# Substitutions in a nanobody against thioredoxin

The starting design is a 125-residue nanobody (VHH) that sits against a Eubacteriales thioredoxin, mainly through CDR3 with support from CDR2. All structures and binding outcomes here are computer predictions, not measurements.

Target sequence: MKLSSKEQFDALLAGNKPVVVDFFATWCGPCKMFAPTFEAAAEKHDDIEFLKVDVDEFEDLAVSLGISYVPTIMLFKGGEKIDYFVGPKKEEDFEAFLKQAL

Starting nanobody: QVQLQESGGGLVQPGGSLRLSCAASGLTFSLYNMGWFRQAPGKEREFVAMINWVDGSTDYADSVKGRFTISRDNGKNTVYLQMDSLKPEDTAVYYCAAARFVPYHDGKVVGFDSWGQGTQVTVSS

Backbone model:
């Protein structure tokens, strides 16, 4: 799901599921390349919240989290960042990344 | 509106050195990634170097590692490219670039948002 407000972001992180965030830009080729992998994983994992954040719409949030590269994928558990990576990953590597929250 | 103005290009012999400068305006300079790209005739524009705004870390194309150094002076809104041990294959138009967020794929920077007009560097034997 695409983020619509900062309050929504805070509410998701405060929830009882892990949250994985794809920080992307609409003009970013590598972001478009990763999007299908992110979306396919979202259909498989009901136990993880999958969130997309457009860095141009949420610049202050992205800057506050130190986002400099797109795509940046961050994994949150219990409201805290537990890991991240930069750039597209293959499905197998992304699934291994997600396991850290399960 | 972001404006980038390169200077310092010219003609140099192989093994020589040049220092490029890029003055930036219309932006909060300390919050932008700054970089250099180059384009040789008949080739696509290629990444040369960038300096990250978050921690000041630098990244270089393999072809220039150990020979080129990027640096920035936030007090002067200026980014520099020190080019040493120049080779004929370094001949290109060099472009200054700026971006808040940088596309990244497979260990490589793949683009920037704002561009200067370019400065010619020619290395001839």
């Amino acid at each position: 799901m695409k983020l619509s407000s900062k309050e929504q972001f805070d509410a998701l992180l405060a929830g009882n599921k892990p949250v994985v965030v794809d920080f992307f830009a609409t003009w970013c080729g590598p972001c478009k390349m990763f999007a299908p992998t992110f979306e396919a994983a979202a259909e498989k994992h009901d136990d993880i919240e999958f969130l997309k954040v457009d860095v141009d719409e949420f610049e202050d949030l992205a800057v506050s989290l130190g986002i400099s590269y797109v795509p940046t994928i961050m994994l949150f558990k219990g409201g805290e960042k537990i890991d991240y990576f930069v750039g597209p990953k293959k499905e197998e590597d992304f699934e291994a990344f997600l396991k850290q929250a399960l | 509106q972001v404006q980038l103005q390169e200077s310092g290009g010219g003609l140099v012999q192989p093994g020589g050195s040049l220092r490029l400068s890029c003055a930036a305006s219309g932006l909060t300079f300390s919050l932008y990634n700054m970089g250099w790209f180059r384009q040789a005739p008949g080739k696509e524009r290629e990444f040369v170097a960038m300096i990250n705004w978050v921690d000041g870390s630098t990244d270089y194309a393999d072809s220039v590692k150990g020979r080129f150094t990027i640096s920035r002076d936030n007090g002067k809104n200026t980014v520099y490219l020190q080019m040493d041990s120049l080779k004929p294959e370094d001949t290109a138009v060099y472009y200054c670039a700026a971006a808040r967020f940088v596309p990244y794929h497979d260990g490589k920077v793949v683009g920037f948002d704002s561009w200067g007009q370019g400065t010619q560097v020619t290395v001839s034997s």

Numbering is sequential along each chain, without an antibody scheme. In CDR3, R100 forms a salt bridge with target E59, and F101 nestles among target V55, E59, A62, I67 and V70. The backbone of binder V102 hydrogen-bonds to that of target S68 and V70, while binder P103 rests on target W27 and P30. CDR2 meets target V63, G66, S68 and Y69.

Each mutant is made from and compared with the template, the best design so far.

## V102E and D113N

With V102E and D113N, the modelled interaction gets much weaker. Binder V102 lies against target Y69, whereas D113 has no lasting contact. The mutant cannot be placed reliably. A charge beside the target's ring may be responsible, but the substitutions are not separated.

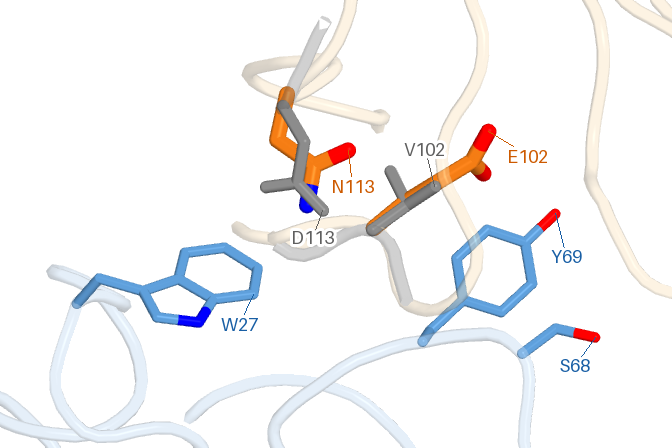
V102E and D113N with target W27, S68 and Y69, showing old side chains in gray, new ones in orange and target residues in blue. In every panel, a dashed line is a polar contact in that particular model; the discussion ignores those that don't recur across predictions.

## R100K, F101Y and P103L

The R100K, F101Y, P103L mutant scores far below the template. It alters the salt-bridging residue, the central ring and the proline against target W27 all at once. No dependable binding geometry emerges to show which matters most.

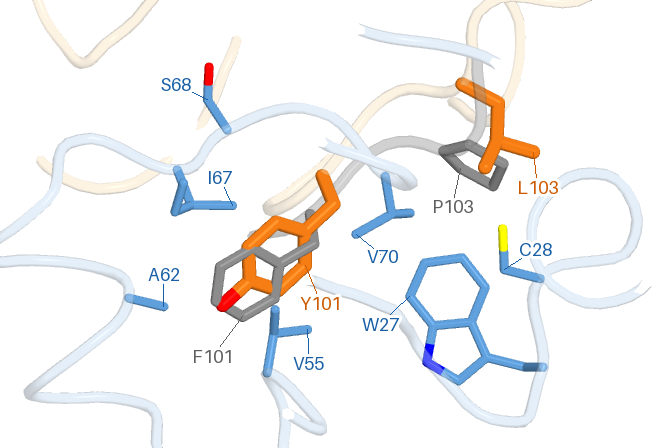
F101Y and P103L with target W27, C28, V55 and I67.

## M50Y

M50Y leaves predicted affinity about the same. Like methionine, the tyrosine leans on target Y69, and it adds a hydrogen bond to that residue. The bond brings no evident benefit, and M50 stays.

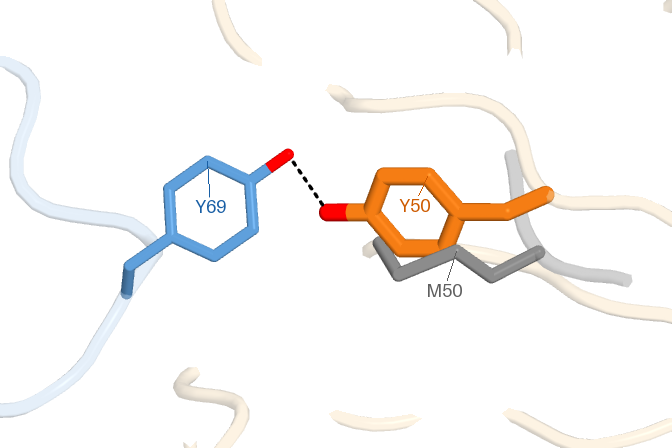
M50Y with target Y69.

## R100Q and Y104D

Together, R100Q and Y104D are expected to reduce affinity sharply. The binder gives up both the charge paired with target E59 and the ring covering target Y69 and V86. Either loss could matter, and the mutant's position on the target is uncertain.

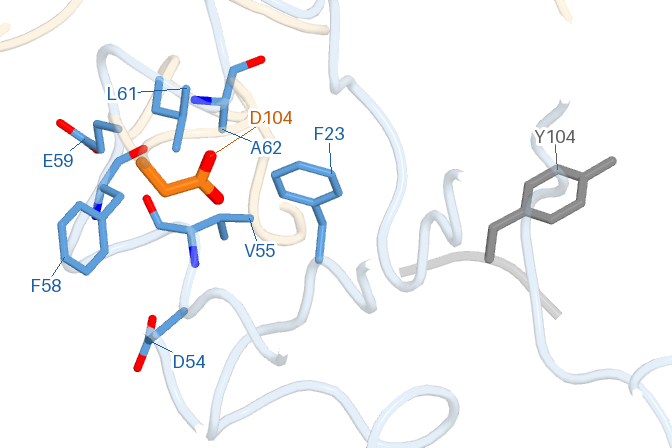
Y104D, overlaid on the template's pose, with target D54, V55, F58 and E59.

## N33D and F101R

Combining N33D with F101R gives a mutant far inferior by the score. Binder N33 only grazes target S68, but F101 occupies a largely nonpolar patch. Arginine plausibly suits that patch poorly, though there is no trustworthy pose to confirm it and N33D may contribute.

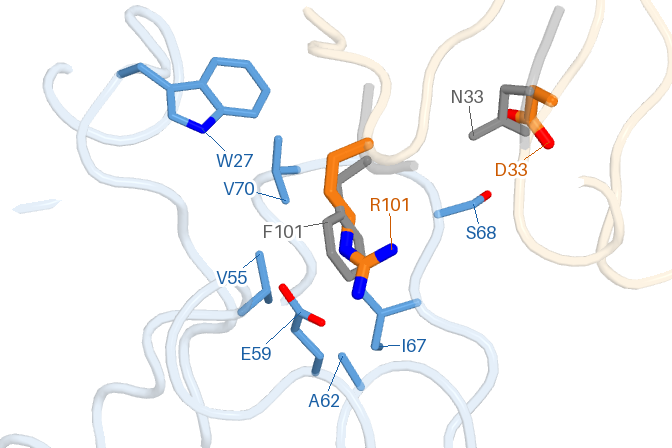
F101R and N33D with target V55, E59, I67 and S68.

## N33E, N52D and V102A

N33E, N52D and V102A greatly weaken the modelled interaction. Two acidic side chains arrive near target S68, the hydrogen-bond partner of binder N52, and alanine offers target Y69 less surface than valine does. The complex is too uncertain to reveal the cause.

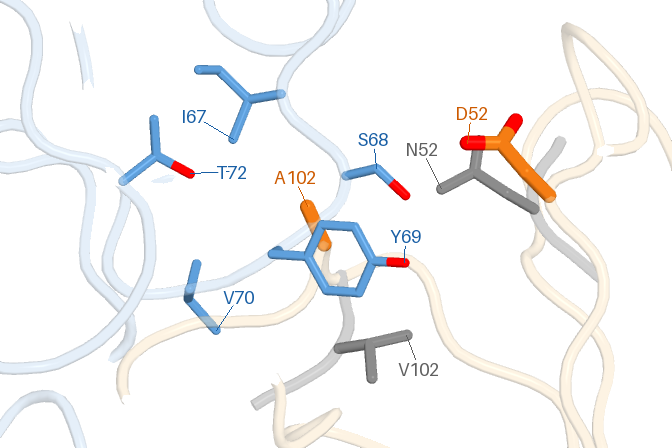
V102A and N52D, overlaid on the template's pose, with target S68, Y69 and V70.

## H105E

H105E scores about level with the template and is not kept. Glutamate touches target P30, M33 and P88 just as histidine does, suggesting that this position tolerates quite different chemistry.

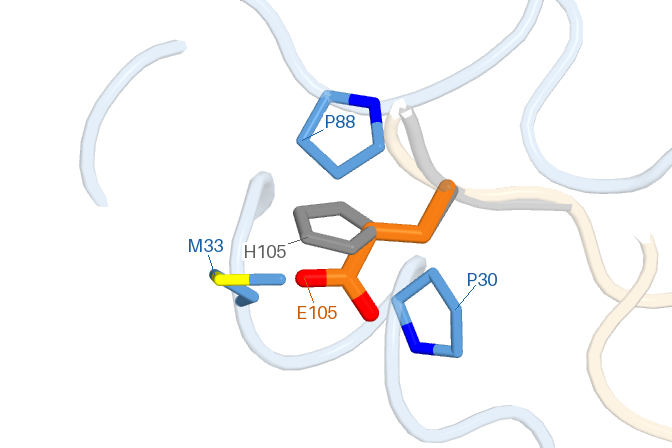
H105E with target P30, M33 and P88.

## P103I

With P103I, the modelled interaction gets stronger. Isoleucine keeps proline's contacts with target W27 and P30 and also reaches C28, so a larger nonpolar side chain probably covers this surface better.

Its neighbours adjust. Binder F101 trades target V70 for W27 and S68, and binder W53 gains target G66. Binder Y104 loses its backbone bond to target V70 and its contact with V86. This mutant becomes the template.

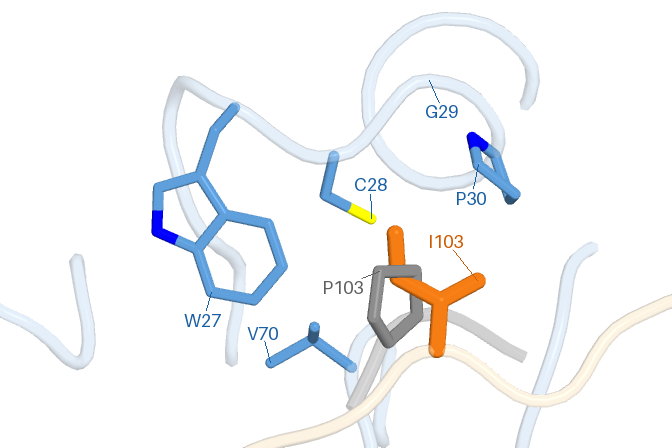
P103I with target W27, C28 and P30.

## V102P, I103A and H105G

The mutant carrying V102P, I103A and H105G falls far below the template in score. Proline has no backbone NH, and the bond to target S68 disappears while the one to V70 remains. Alanine no longer reaches target P30, and glycine loses M33 and only brushes P30 and P88. Binder Y104 recovers target V70 and V86, but the combined losses apparently outweigh that.

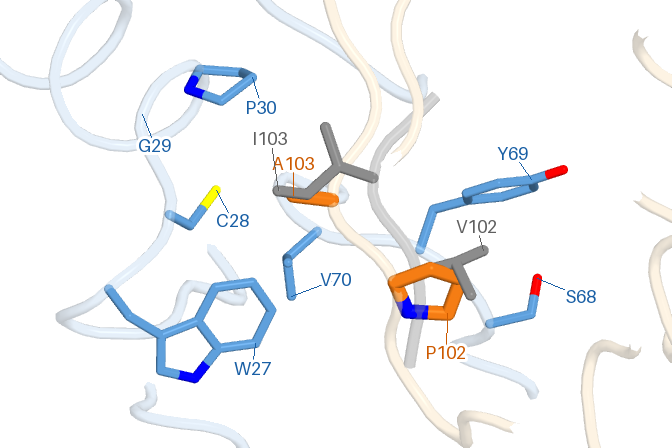
I103A and V102P with target W27, P30, S68 and V70.

## F101W

F101W is expected to reduce affinity. Tryptophan occupies much the same patch, exchanging target S68 for V70 and adding a hydrogen bond to D56. Further hydrogen bonds appear elsewhere, while binder L31 loses target V63. The contacts do not clearly explain the decline, though the larger ring may shift how the nanobody sits.

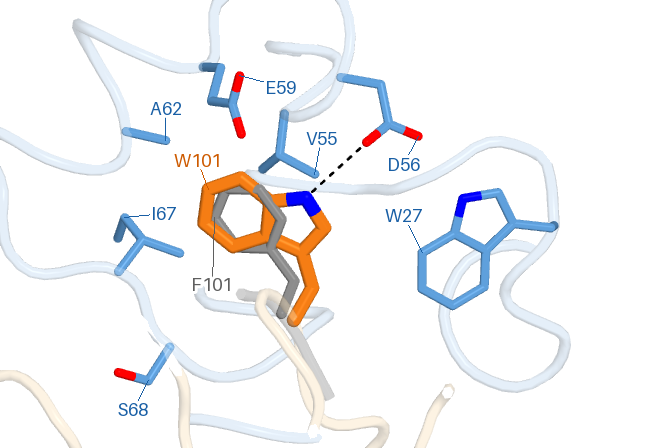
F101W with target V55, D56, E59 and I67.

## V109Y

V109Y makes little difference to the modelled interaction. Valine has no persistent target contact, and tyrosine reaches target Y69. The added contact seems to contribute little, and the template is unchanged.

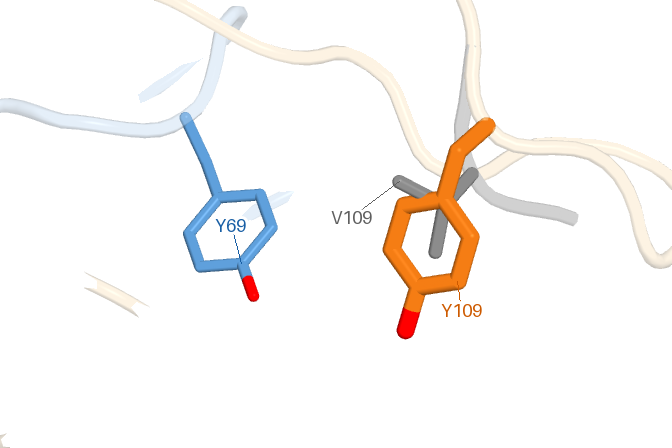
V109Y with target Y69.

## F101Y, H105Y and V109Y

The combination of F101Y, H105Y and V109Y is superior by the score. Binder Y101 exchanges target E59 for V70, and binder R100 loses its salt bridge. Y105 retains histidine's contacts with target P30, M33 and P88, while binder Y109 only skims target Y69.

These contacts offer no clear reason for the gain, and no single substitution can take the credit. All three enter the template.

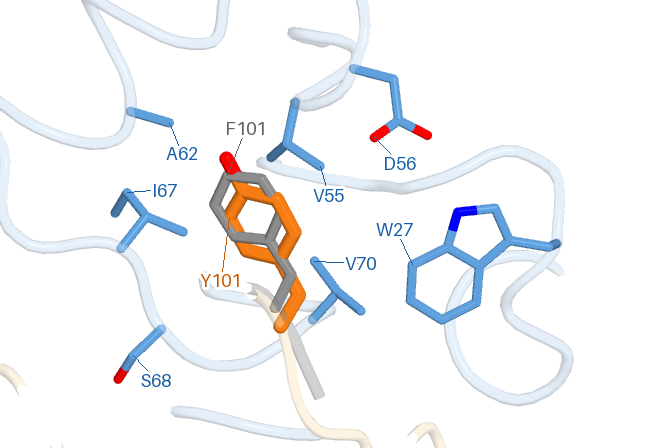
F101Y with target W27, V55, I67 and V70.

## V102D

V102D makes the modelled interaction much weaker. Aspartate preserves the backbone bonds to target S68 and V70 and the contact with Y69, and binder N52 even gains a hydrogen bond to that tyrosine. The likely cost is partly burying a carboxylate, which gives up favorable interactions with water to sit where valine did.

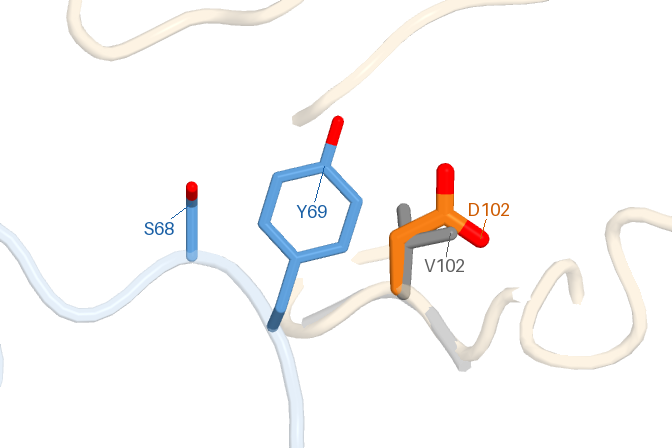
V102D with target S68 and Y69.

## Y101F and I103W

Y101F with I103W is expected to enhance affinity. The restored phenylalanine regains target E59 and releases V70. Tryptophan now touches target V70 as well as W27, C28 and P30, so its broad ring may help by spanning both target loops. Binder R100 gains target V63, while binder Y105 loses target P30 and M33. Both substitutions are carried forward.

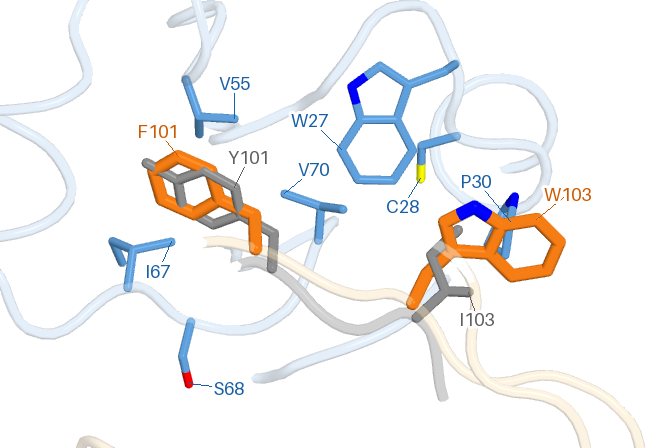
Y101F and I103W with target W27, C28, P30, V55 and V70.

## F101Y

On this template, F101Y scores far lower. The ring again trades target E59 for V70. This time binder W103 loses target W27, binder M50 loses target Y69, and binder R100 loses target V63.

Tyrosine is part of an improved mutant alongside I103, so its effect appears to depend on its neighbours. Beside the bulkier W103, there may be too little room for the hydroxyl. F101 stays.

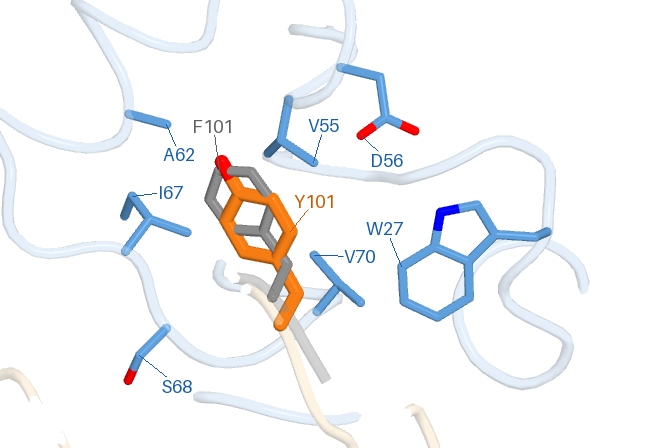
F101Y with target W27, V55, D56 and V70.

## W53K, F101L and G111A

The W53K, F101L, G111A mutant is far inferior to the template by the score. In the template, W53 of CDR2 lies across target V63, G66 and S68, binder F101 fills the patch around target V55, A62 and I67, and G111 of CDR3 only grazes target W27. Replacing two aromatic rings with a charged side chain and a smaller aliphatic one may remove too much nonpolar surface. The mutant has no reliable placement, however, so the cause remains open. None of the three substitutions is kept.

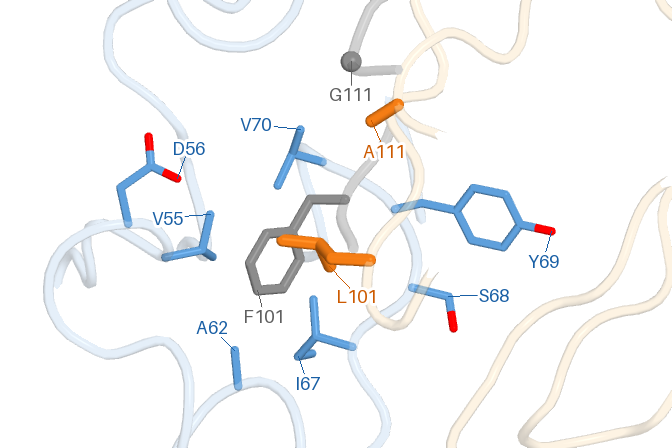
F101L and G111A with target V55, A62, I67, S68 and V70.

## The resulting design: P103W, H105Y and V109Y

The best design overall is the template produced by Y101F and I103W. It scores far above the start, and its interface is predicted with moderate confidence.

Final nanobody: QVQLQESGGGLVQPGGSLRLSCAASGLTFSLYNMGWFRQAPGKEREFVAMINWVDGSTDYADSVKGRFTISRDNGKNTVYLQMDSLKPEDTAVYYCAAARFVWYYDGKYVGFDSWGQGTQVTVSS

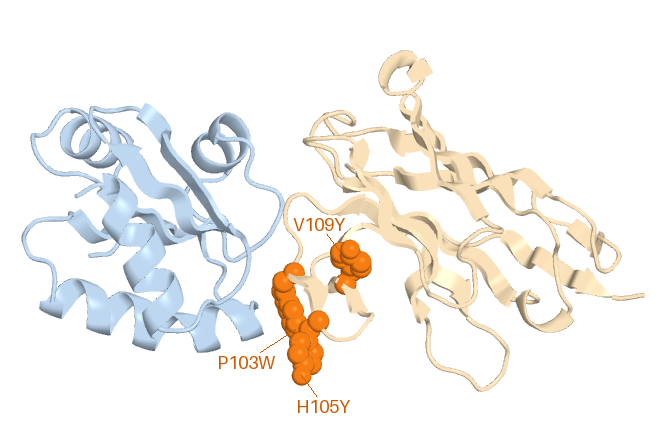
The whole final complex, with the target pale blue, the binder pale orange and the side chains changed by P103W, H105Y and V109Y as orange spheres.

## What this target wants from a binder

The predictions favor a hydrophobic CDR3 core at binder positions 101 to 103. Position 101 suits phenylalanine, set against target V55, A62 and I67. Tryptophan scores lower there, and tyrosine is costly beside W103. Position 102 suits valine, with an uncharged side chain against target Y69 and a backbone free to bond to S68 and V70. Position 103 favors a large nonpolar side chain over target W27, C28 and P30, either isoleucine or, together with binder F101, tryptophan.

Around this core, binder L31 and R100 meet target V63, while M50, N52, W53 and V54 of CDR2 cover target V63, G66, S68 and Y69. Binder positions 105 and 109 appear tolerant, and the starting salt bridge seems dispensable.

The predictions argue against an acidic residue at 102. Less directly, since the evidence comes from combined substitutions, they disfavor charge at 101 or 104, proline at 102 and alanine at 102 or 103. They also give little reason to pursue extra hydrogen bonds at the expense of a close nonpolar fit.